Researcher: The target is a HIT family protein from the Terrabacteria group: MNDCIFCKIIKGDIPSYTVYENDDVKAFLDTNPNADGHVLVVPKTHYENLFDTPDEMLTKMIDTIKTEIYPLLKEKLHVDGLTICQNNFHGQEVKHFHIHLIPRYKQDAFKCTFDESQVHPVADTYEKLKD

The starting binder is a nanobody, numbered sequentially along its chain: QVQLVESGGGLVQPGGSLRLSCAASGFSFKDSWMTWVRQAPGKGPEWIATIMTNGDAGYDDSTKGRFTISRDNAKNTLYLQMTSLKPEDTALYYCAKVKISYSSGDGVEIEYRGPGTQVTVSS

A model of the two together, with the target as the first chain:
């Protein structure tokens, strides 16, 4: 049960660079950030992914981002934008639901790189989805 | 060459106190997260306390309030102050240099560890 690194951080067994915490949500800096102020926002109850997370908790997390965390980033780091990422299944390394907040700064070189060789014509994909 | 050498273990009565030290060399101690881990006979390793480069620390529930991890970056030394010791605290205690990554499975990985120092709590 206590093998999850984020559960250990929530309990205080492992320390973190905590930037915000309330009864439901903990937010702390990523140790391998994509940008200054890269925050992980986690529910204090262990849910594995978006589809396991109750809508009520999702609402609390989004509200916390909007009213507490983003204003802090804007005030203290003068962020120009915010990229929000959330991974599920493949691409999700820690199996505790978490939202990445990645600040954007003017003239940053942020890019997403994808393997286009696996992308098929849009019409072919559409046909698969119709059935 | 990385070396971690623990000292300060021994035999102590229940309720007693002990201070463990870990002398570090061969790496940048001040830039490293450090942890104390213990292992009792026939049991798996148990994470006790982890300390960040700035001295902020986290503790396992079983030892929270009784054990204090600290560091002296000028002396490259990690400490564990243990109080209110119980028989179930009997174990080999070792310090470890750890790597923290939220993108890997467990998120905390032991890079190097020392041979340990024995703590025996017996009435």
């Amino acid at each position: 049960m206590n093998d999850c690194i984020f559960c250990k951080i929530i309990k205080g067994d492992i320390p973190s660079y905590t930037v915000y915490e309330n009864d439901d949500v903990k937010a702390f800096l990523d140790t391998n950030p994509n940008a200054d102020g890269h925050v992980l926002v986690v529910p204090k109850t262990h849910y594995e992914n978006l589809f396991d997370t109750p809508d009520e908790m999702l609402t609390k997390m989004i509200d916390t981002i909007k009213t507490e965390i983003y204003p802090l980033l804007k005030e203290k780091l003068h962020v120009d934008g915010l990229t929000i990422c959330q991974n599920n299944f493949h691409g999700q390394e820690v199996k505790h639901f978490h939202i990445h907040l990645i600040p954007r700064y003017k003239q940053d070189a942020f890019k997403c790189t994808f393997d286009e060789s696996q992308v098929h014509p849009v019409a072919d994909t559409y046909e698969k989805l119709k059935d | 060459q990385v070396q971690l050498v623990e000292s300060g273990g021994g035999l102590v009565q229940p309720g007693g106190s002990l201070r463990l030290s870990c002398a570090a060399s061969g790496f940048s101690f001040k830039d490293s997260w450090m942890t104390w881990v213990r292992q009792a006979p026939g049991k798996g390793p148990e994470w006790i306390a982890t300390i960040m480069t700035n001295g902020d620390a986290g503790y396992d529930d079983s030892t929270k309030g009784r054990f204090t991890i600290s560091r002296d970056n000028a002396k490259n030394t990690l400490y564990l102050q243990m109080t209110s010791l119980k028989p179930e605290d009997t174990a080999l205690y070792y310090c470890a240099k750890v790597k923290i990554s939220y993108s890997s499975g467990d998120g905390v990985e032991i890079e190097y560890r020392g041979p340990g120092t024995q703590v025996t709590v017996s009435s």

Modeller: All structures and binding outcomes here are predictions, and none has been checked by experiment.

Researcher: In the first trial, is the interaction with the target likely to be reinforced by the binder mutations M52Y and Y59H?

Modeller: No, likely severely undermined. In the starting binder's CDR2, Met52 rests against target Pro15, Ser16 and Tyr17, while Tyr59 forms backbone-to-backbone hydrogen bonds with target Gly12 and Asp13. The variant cannot be placed reliably, so its contacts are unknown. A rigid ring may fit poorly where flexible methionine sat, but either mutation could be responsible.

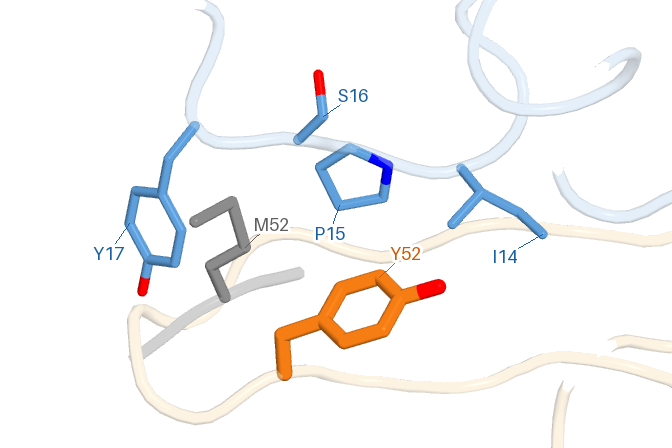
M52Y beside target Ile14, Pro15, Ser16 and Tyr17, with the old side chain gray, the new one orange and target residues blue. Throughout, dashed lines are the polar contacts of just the one model drawn; the text goes by what most predictions agree on, which may be fewer bonds.

Researcher: Do W33F and G58Q strengthen how the binder holds onto the target?

Modeller: No, predicted binding gets far weaker. Trp33 in CDR1 lies against target Pro15 and Tyr17, and Gly58 in CDR2 skims the target loop from Gly12 to Pro15. No dependable pose emerges for the variant. Phenylalanine offers less surface and glutamine needs more room, so both are plausible causes.

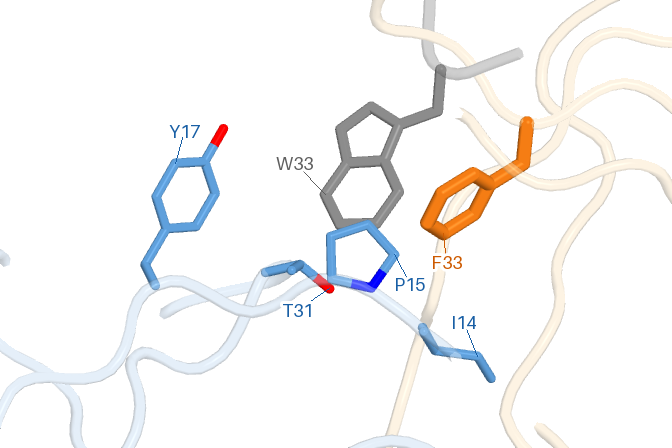
W33F with target Ile14, Pro15, Tyr17 and Thr31.

Researcher: Do G58K and D106Y leave binding intact?

Modeller: No, they are predicted to impair it greatly. Lysine adds a long chain where binder Gly58 approaches the target loop, and tyrosine replaces CDR3's Asp106, which only grazes target Ile5. With no trustworthy pose, there are no new contacts to explain the loss. The starting design remains the parent sequence.

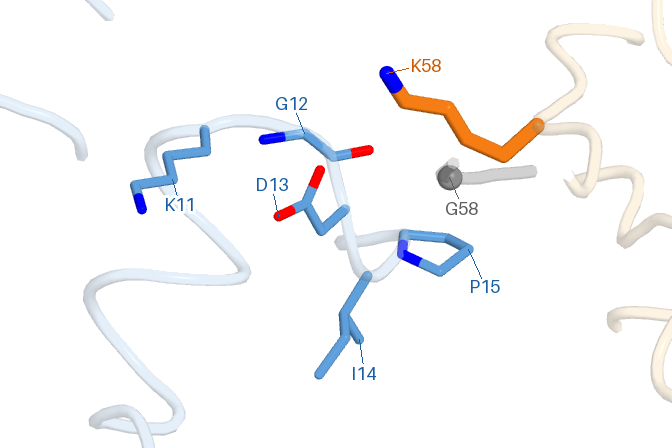
G58K beside the target stretch from Lys11 to Pro15.

Researcher: What are S101T and G105D likely to do to binding?

Modeller: Likely enhance it, and both join the parent sequence. In CDR3, Gly105 has no lasting contact, whereas Asp105 sits against target Cys4 and Lys95, hydrogen-bonds to the Lys95 backbone, and pairs its own backbone with that of target Ile5. Binder position 101 stays peripheral, brushing target Ile5 and Thr31 instead of Thr31 and Asn32. Binder Asp61 loses its salt bridge to target Lys11. The new contacts suggest Asp105 outweighs that loss, though this trial does not isolate it.

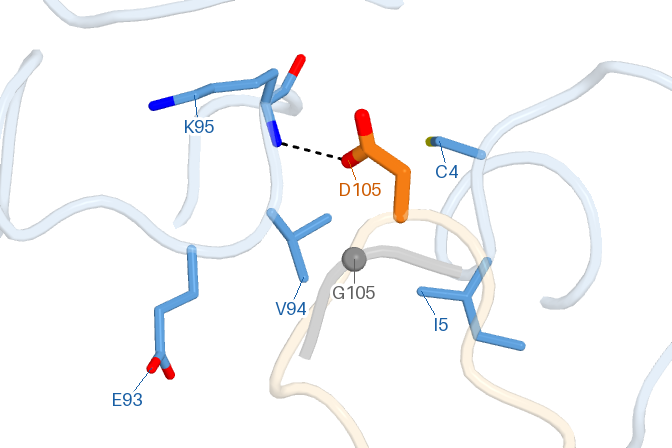
G105D with target Cys4, Ile5, Glu93, Val94 and Lys95.

Researcher: Is the interaction likely to be reinforced by T53P and S103R?

Modeller: Yes, likely reinforced, so both are carried forward. Ser103 in CDR3 hardly reaches target Glu93 and Val94. Arg103 forms salt bridges with target Asp30 and Glu93, leans on Glu93 and hydrogen-bonds to the backbone of target Asn32. A long, positive side chain seems well suited to these acidic loops. Pro53 gains a faint contact with target Tyr17 and might also help by stiffening CDR2. Binder Lys64 gives up a hydrogen bond to the target's Lys11 backbone.

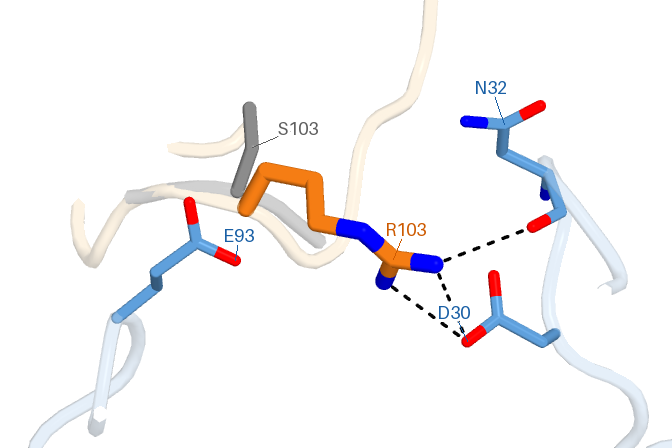
S103R with target Asp30, Asn32 and Glu93.

Researcher: Do R103S and D105S strengthen the binder's hold?

Modeller: No, predicted binding gets weaker than that of the updated parent sequence. Ser103 loses arginine's salt bridges and its bond to target Asn32. Ser105 keeps the backbone pairing with target Ile5 but lets go of Lys95. Serine is probably too short to replace these charged side chains, although the cost cannot be divided between them.

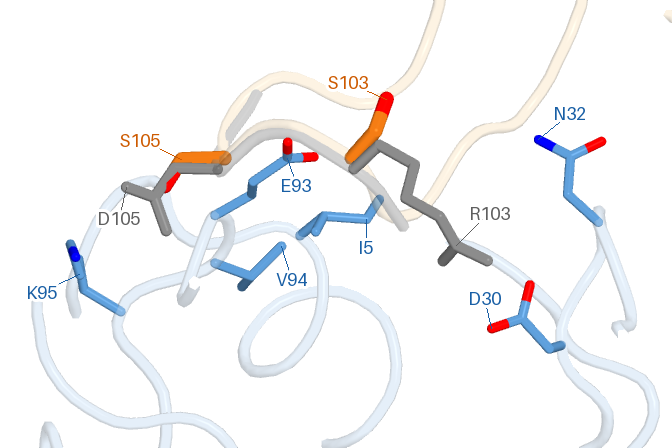
D105S and R103S with target Ile5, Asp30, Asn32, Glu93 and Lys95.

Researcher: Do T50R and G58A leave binding intact?

Modeller: No, they are expected to impair it. In CDR2, Thr50 rests on target Pro15, while Arg50 instead meets target Ile14 and hydrogen-bonds to the Asp13 backbone. Ala58 presses on target Asp13, Ile14 and Pro15, which glycine only skims. Binder Asp60 and Asp61 no longer sit near the like-charged target Asp13, but binder Tyr59 loses its backbone bond to target Gly12. The added bulk may push the backbones out of alignment.

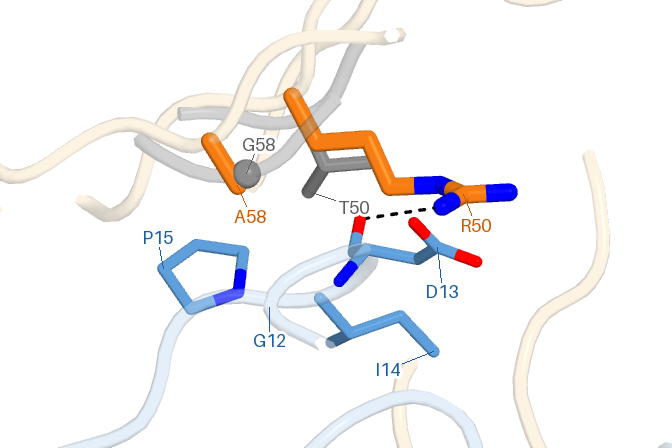
G58A and T50R beside target Gly12, Asp13, Ile14 and Pro15.

Researcher: What are P53Y and Y102V likely to do to binding?

Modeller: Likely diminish it sharply. Tyr102 in CDR3 nestles among target Ile5, Phe6, Ile9, Phe28, Asp30, Thr31 and Leu40, a largely hydrophobic pocket that valine is probably too small to fill. Binder Pro53 only brushes target Tyr17, though a ring there could disturb CDR2. The variant has no reliable placement to confirm either idea.

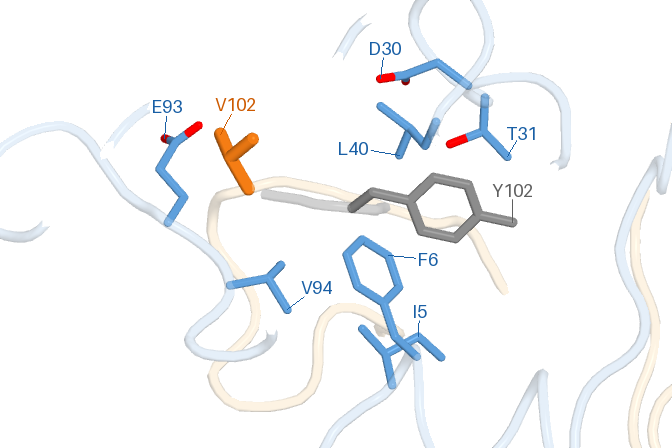
Y102V laid onto the parent sequence's pose, with target Ile5, Phe6, Asp30, Thr31 and Leu40.

Researcher: Is the interaction likely to be reinforced by W33Y and R103N?

Modeller: No, likely undermined. Where binder Trp33 lies firmly on target Pro15 and Tyr17, tyrosine makes only glancing contact with them and Thr31. Asn103 just grazes target Glu93 and Val94, without arginine's salt bridges or hydrogen bond. The smaller ring and the missing charge may both contribute.

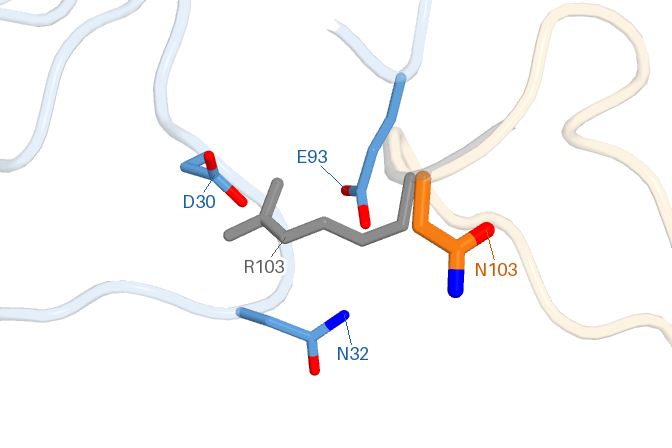
R103N with target Asp30, Asn32 and Glu93.

Researcher: Do Y59E and R103W strengthen the hold on the target?

Modeller: No, modelled binding gets much weaker. Binder Glu59 loses the backbone bonds to target Gly12 and Asp13, perhaps because it brings another negative charge toward Asp13. Binder Trp103 lies against target Asn32 but cannot form salt bridges with Asp30 and Glu93, so bulk appears to be a poor substitute for charge.

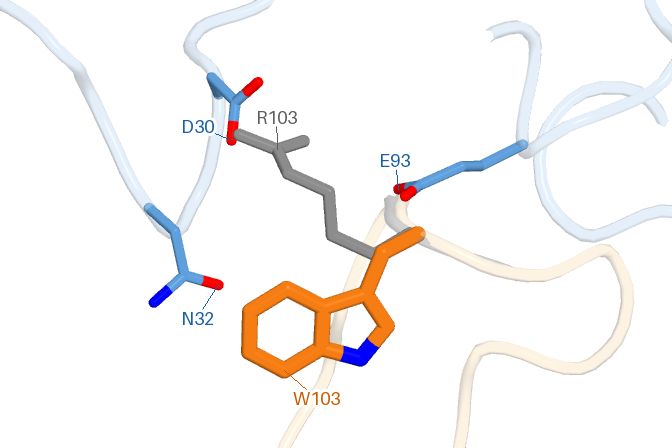
R103W with target Asp30, Asn32 and Glu93.

Researcher: Do Y59K and I100Y leave binding intact?

Modeller: No, they impair predicted binding severely. Yet binder Lys59 keeps the backbone bonds to target Gly12 and Asp13. Tyr100 in CDR3 retains isoleucine's backbone hydrogen bond to target Thr31 and adds packing against Ile5 and Ile14. These contacts do not explain the drop.

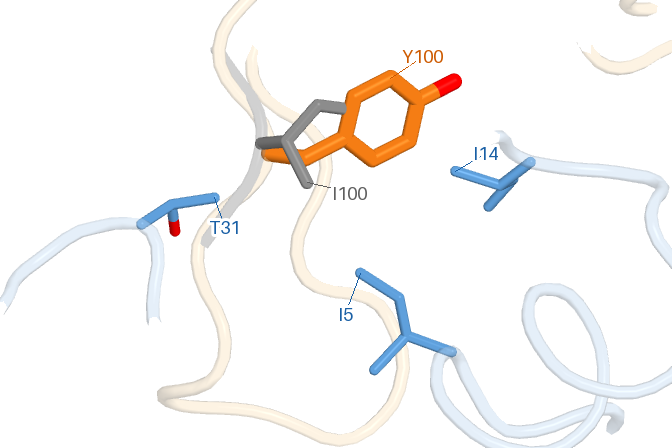
I100Y with target Ile5, Ile14 and Thr31.

Researcher: What are D56E and G58R likely to do to binding?

Modeller: Likely diminish it greatly. Position 56 in CDR2 stays marginal, brushing target Ser16 as well as Pro15. Arg58 presses along the target loop from Gly12 to Pro15. Binder Asp61 is no longer close to target Asp13, but binder Tyr59 loses its backbone bond to target Gly12. That bond also disappears in the trial containing G58A, which suggests that a side chain at 58 wedges the backbones apart.

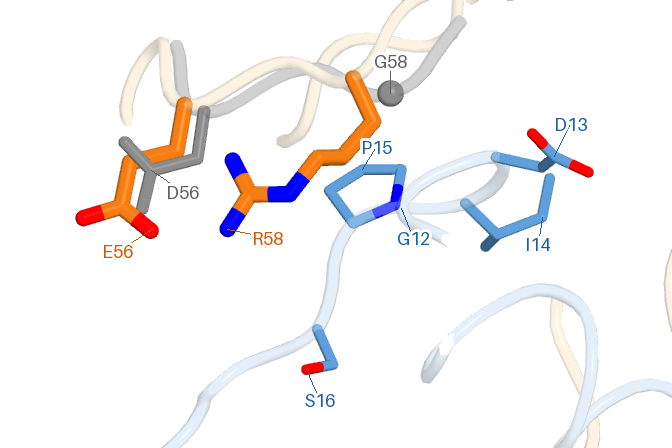
G58R and D56E beside the target loop from Gly12 to Ser16.

Researcher: Is the interaction likely to be reinforced by I100T and G107S?

Modeller: No, likely heavily undermined. Little changes at the mutated sites: Thr100 keeps the backbone bond to target Thr31, and Ser107, like glycine, scarcely meets target Ile5. However, binder Asp105 loses its backbone bond to target Ile5 and its packing on Lys95, while binder Lys64 gains a salt bridge to target Asp13. One or both mutations may reshape CDR3.

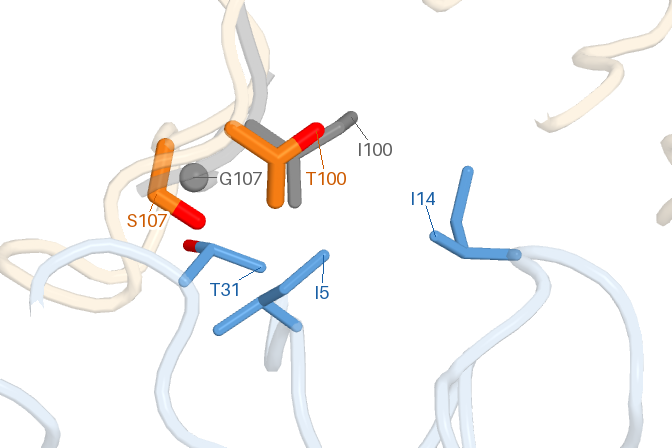
I100T and G107S with target Ile5, Ile14 and Thr31.

Researcher: Do Y59K and D105L strengthen the binder's grip?

Modeller: No, computed binding gets far weaker. This time binder Lys59 loses the backbone bonds to target Gly12 and Asp13. Leu105 keeps the backbone pairing with target Ile5 and rests on Cys4, but drops the Lys95 contacts. Binder Arg103 also loses its salt bridge to target Glu93. Leucine may suit the surroundings of a lysine less well than aspartate does, though Y59K could share the blame.

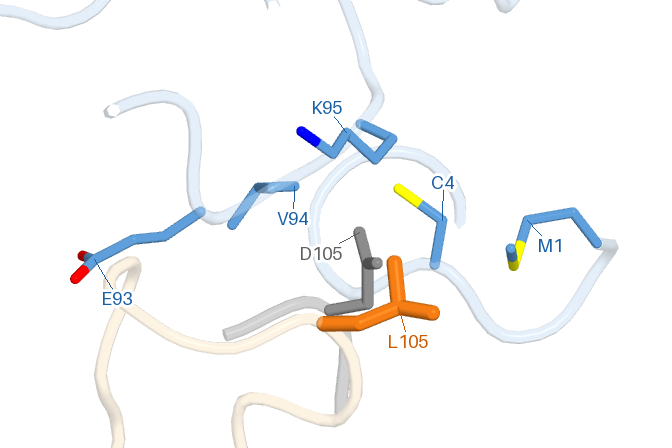
D105L with target Met1, Cys4, Glu93, Val94 and Lys95.

Researcher: Do D56L and D106Y leave binding intact?

Modeller: Yes, predicted binding is essentially untouched, and the parent sequence stays as it is. Binder Asp56 and Asp106 lightly touch target Pro15 and Lys8, respectively. Leu56 adds a faint contact with target Ser16, and Tyr106 with Asp3 and Ile5. Both positions appear to lie on a tolerant rim, which points toward the Gly58 mutations as the likelier culprits in the earlier pairings with D106Y and D56E.

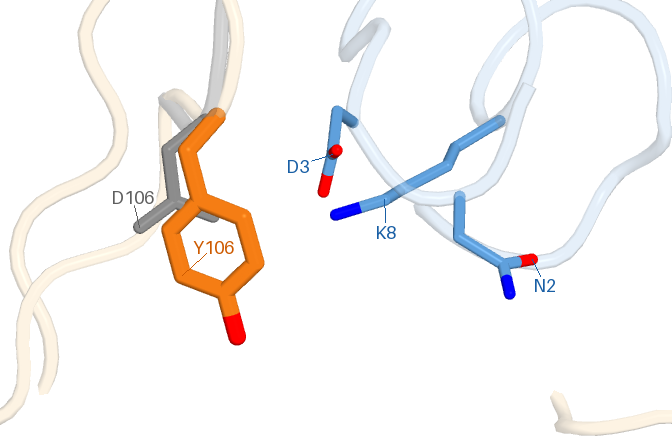
D106Y with target Asn2, Asp3 and Lys8.

Researcher: Which design ranks highest overall?

Modeller: The one carrying T53P, S101T, S103R and G105D, with predicted binding far better than the start: QVQLVESGGGLVQPGGSLRLSCAASGFSFKDSWMTWVRQAPGKGPEWIATIMPNGDAGYDDSTKGRFTISRDNAKNTLYLQMTSLKPEDTALYYCAKVKITYRSDDGVEIEYRGPGTQVTVSS

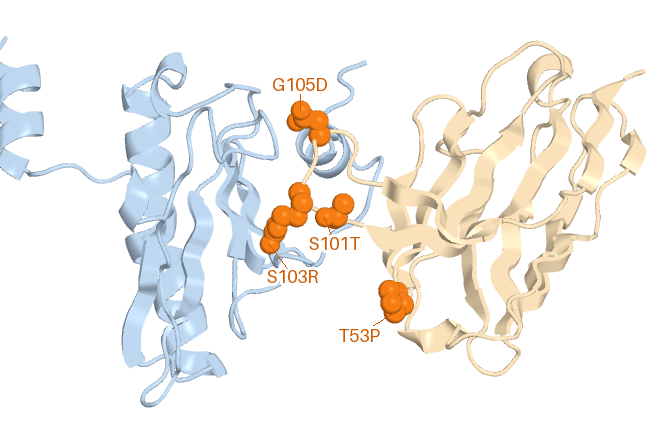
The whole final complex, with the target pale blue, the binder pale orange and side chains that differ from the start as orange spheres.

Researcher: What does this target want from a binder?

Modeller: In CDR3, the predictions favor a large aromatic, Tyr102, in the hydrophobic pocket, and a long, positive Arg103 reaching target Asp30 and Glu93. They also favor Asp105 beside target Lys95, with its backbone bonded to target Ile5. In the other binder loops, they favor the broad ring of Trp33, flexible Met52 and compact Thr50 around target Pro15, with Gly58 apparently leaving room for the Tyr59 backbone to pair with target Gly12 and Asp13.

Because the mutations come in pairs, these preferences are inferences. The predictions argue against adding a side chain at binder position 58, shrinking 33 or 102, removing the charge at 103 or 105, or replacing Tyr59. Binder Ile100 and Gly107 are also safer kept, despite their modest contacts, while 56 and 106 look freer to vary. Above all, avoid extra packing that costs the existing backbone hydrogen bonds or the salt bridges of Arg103.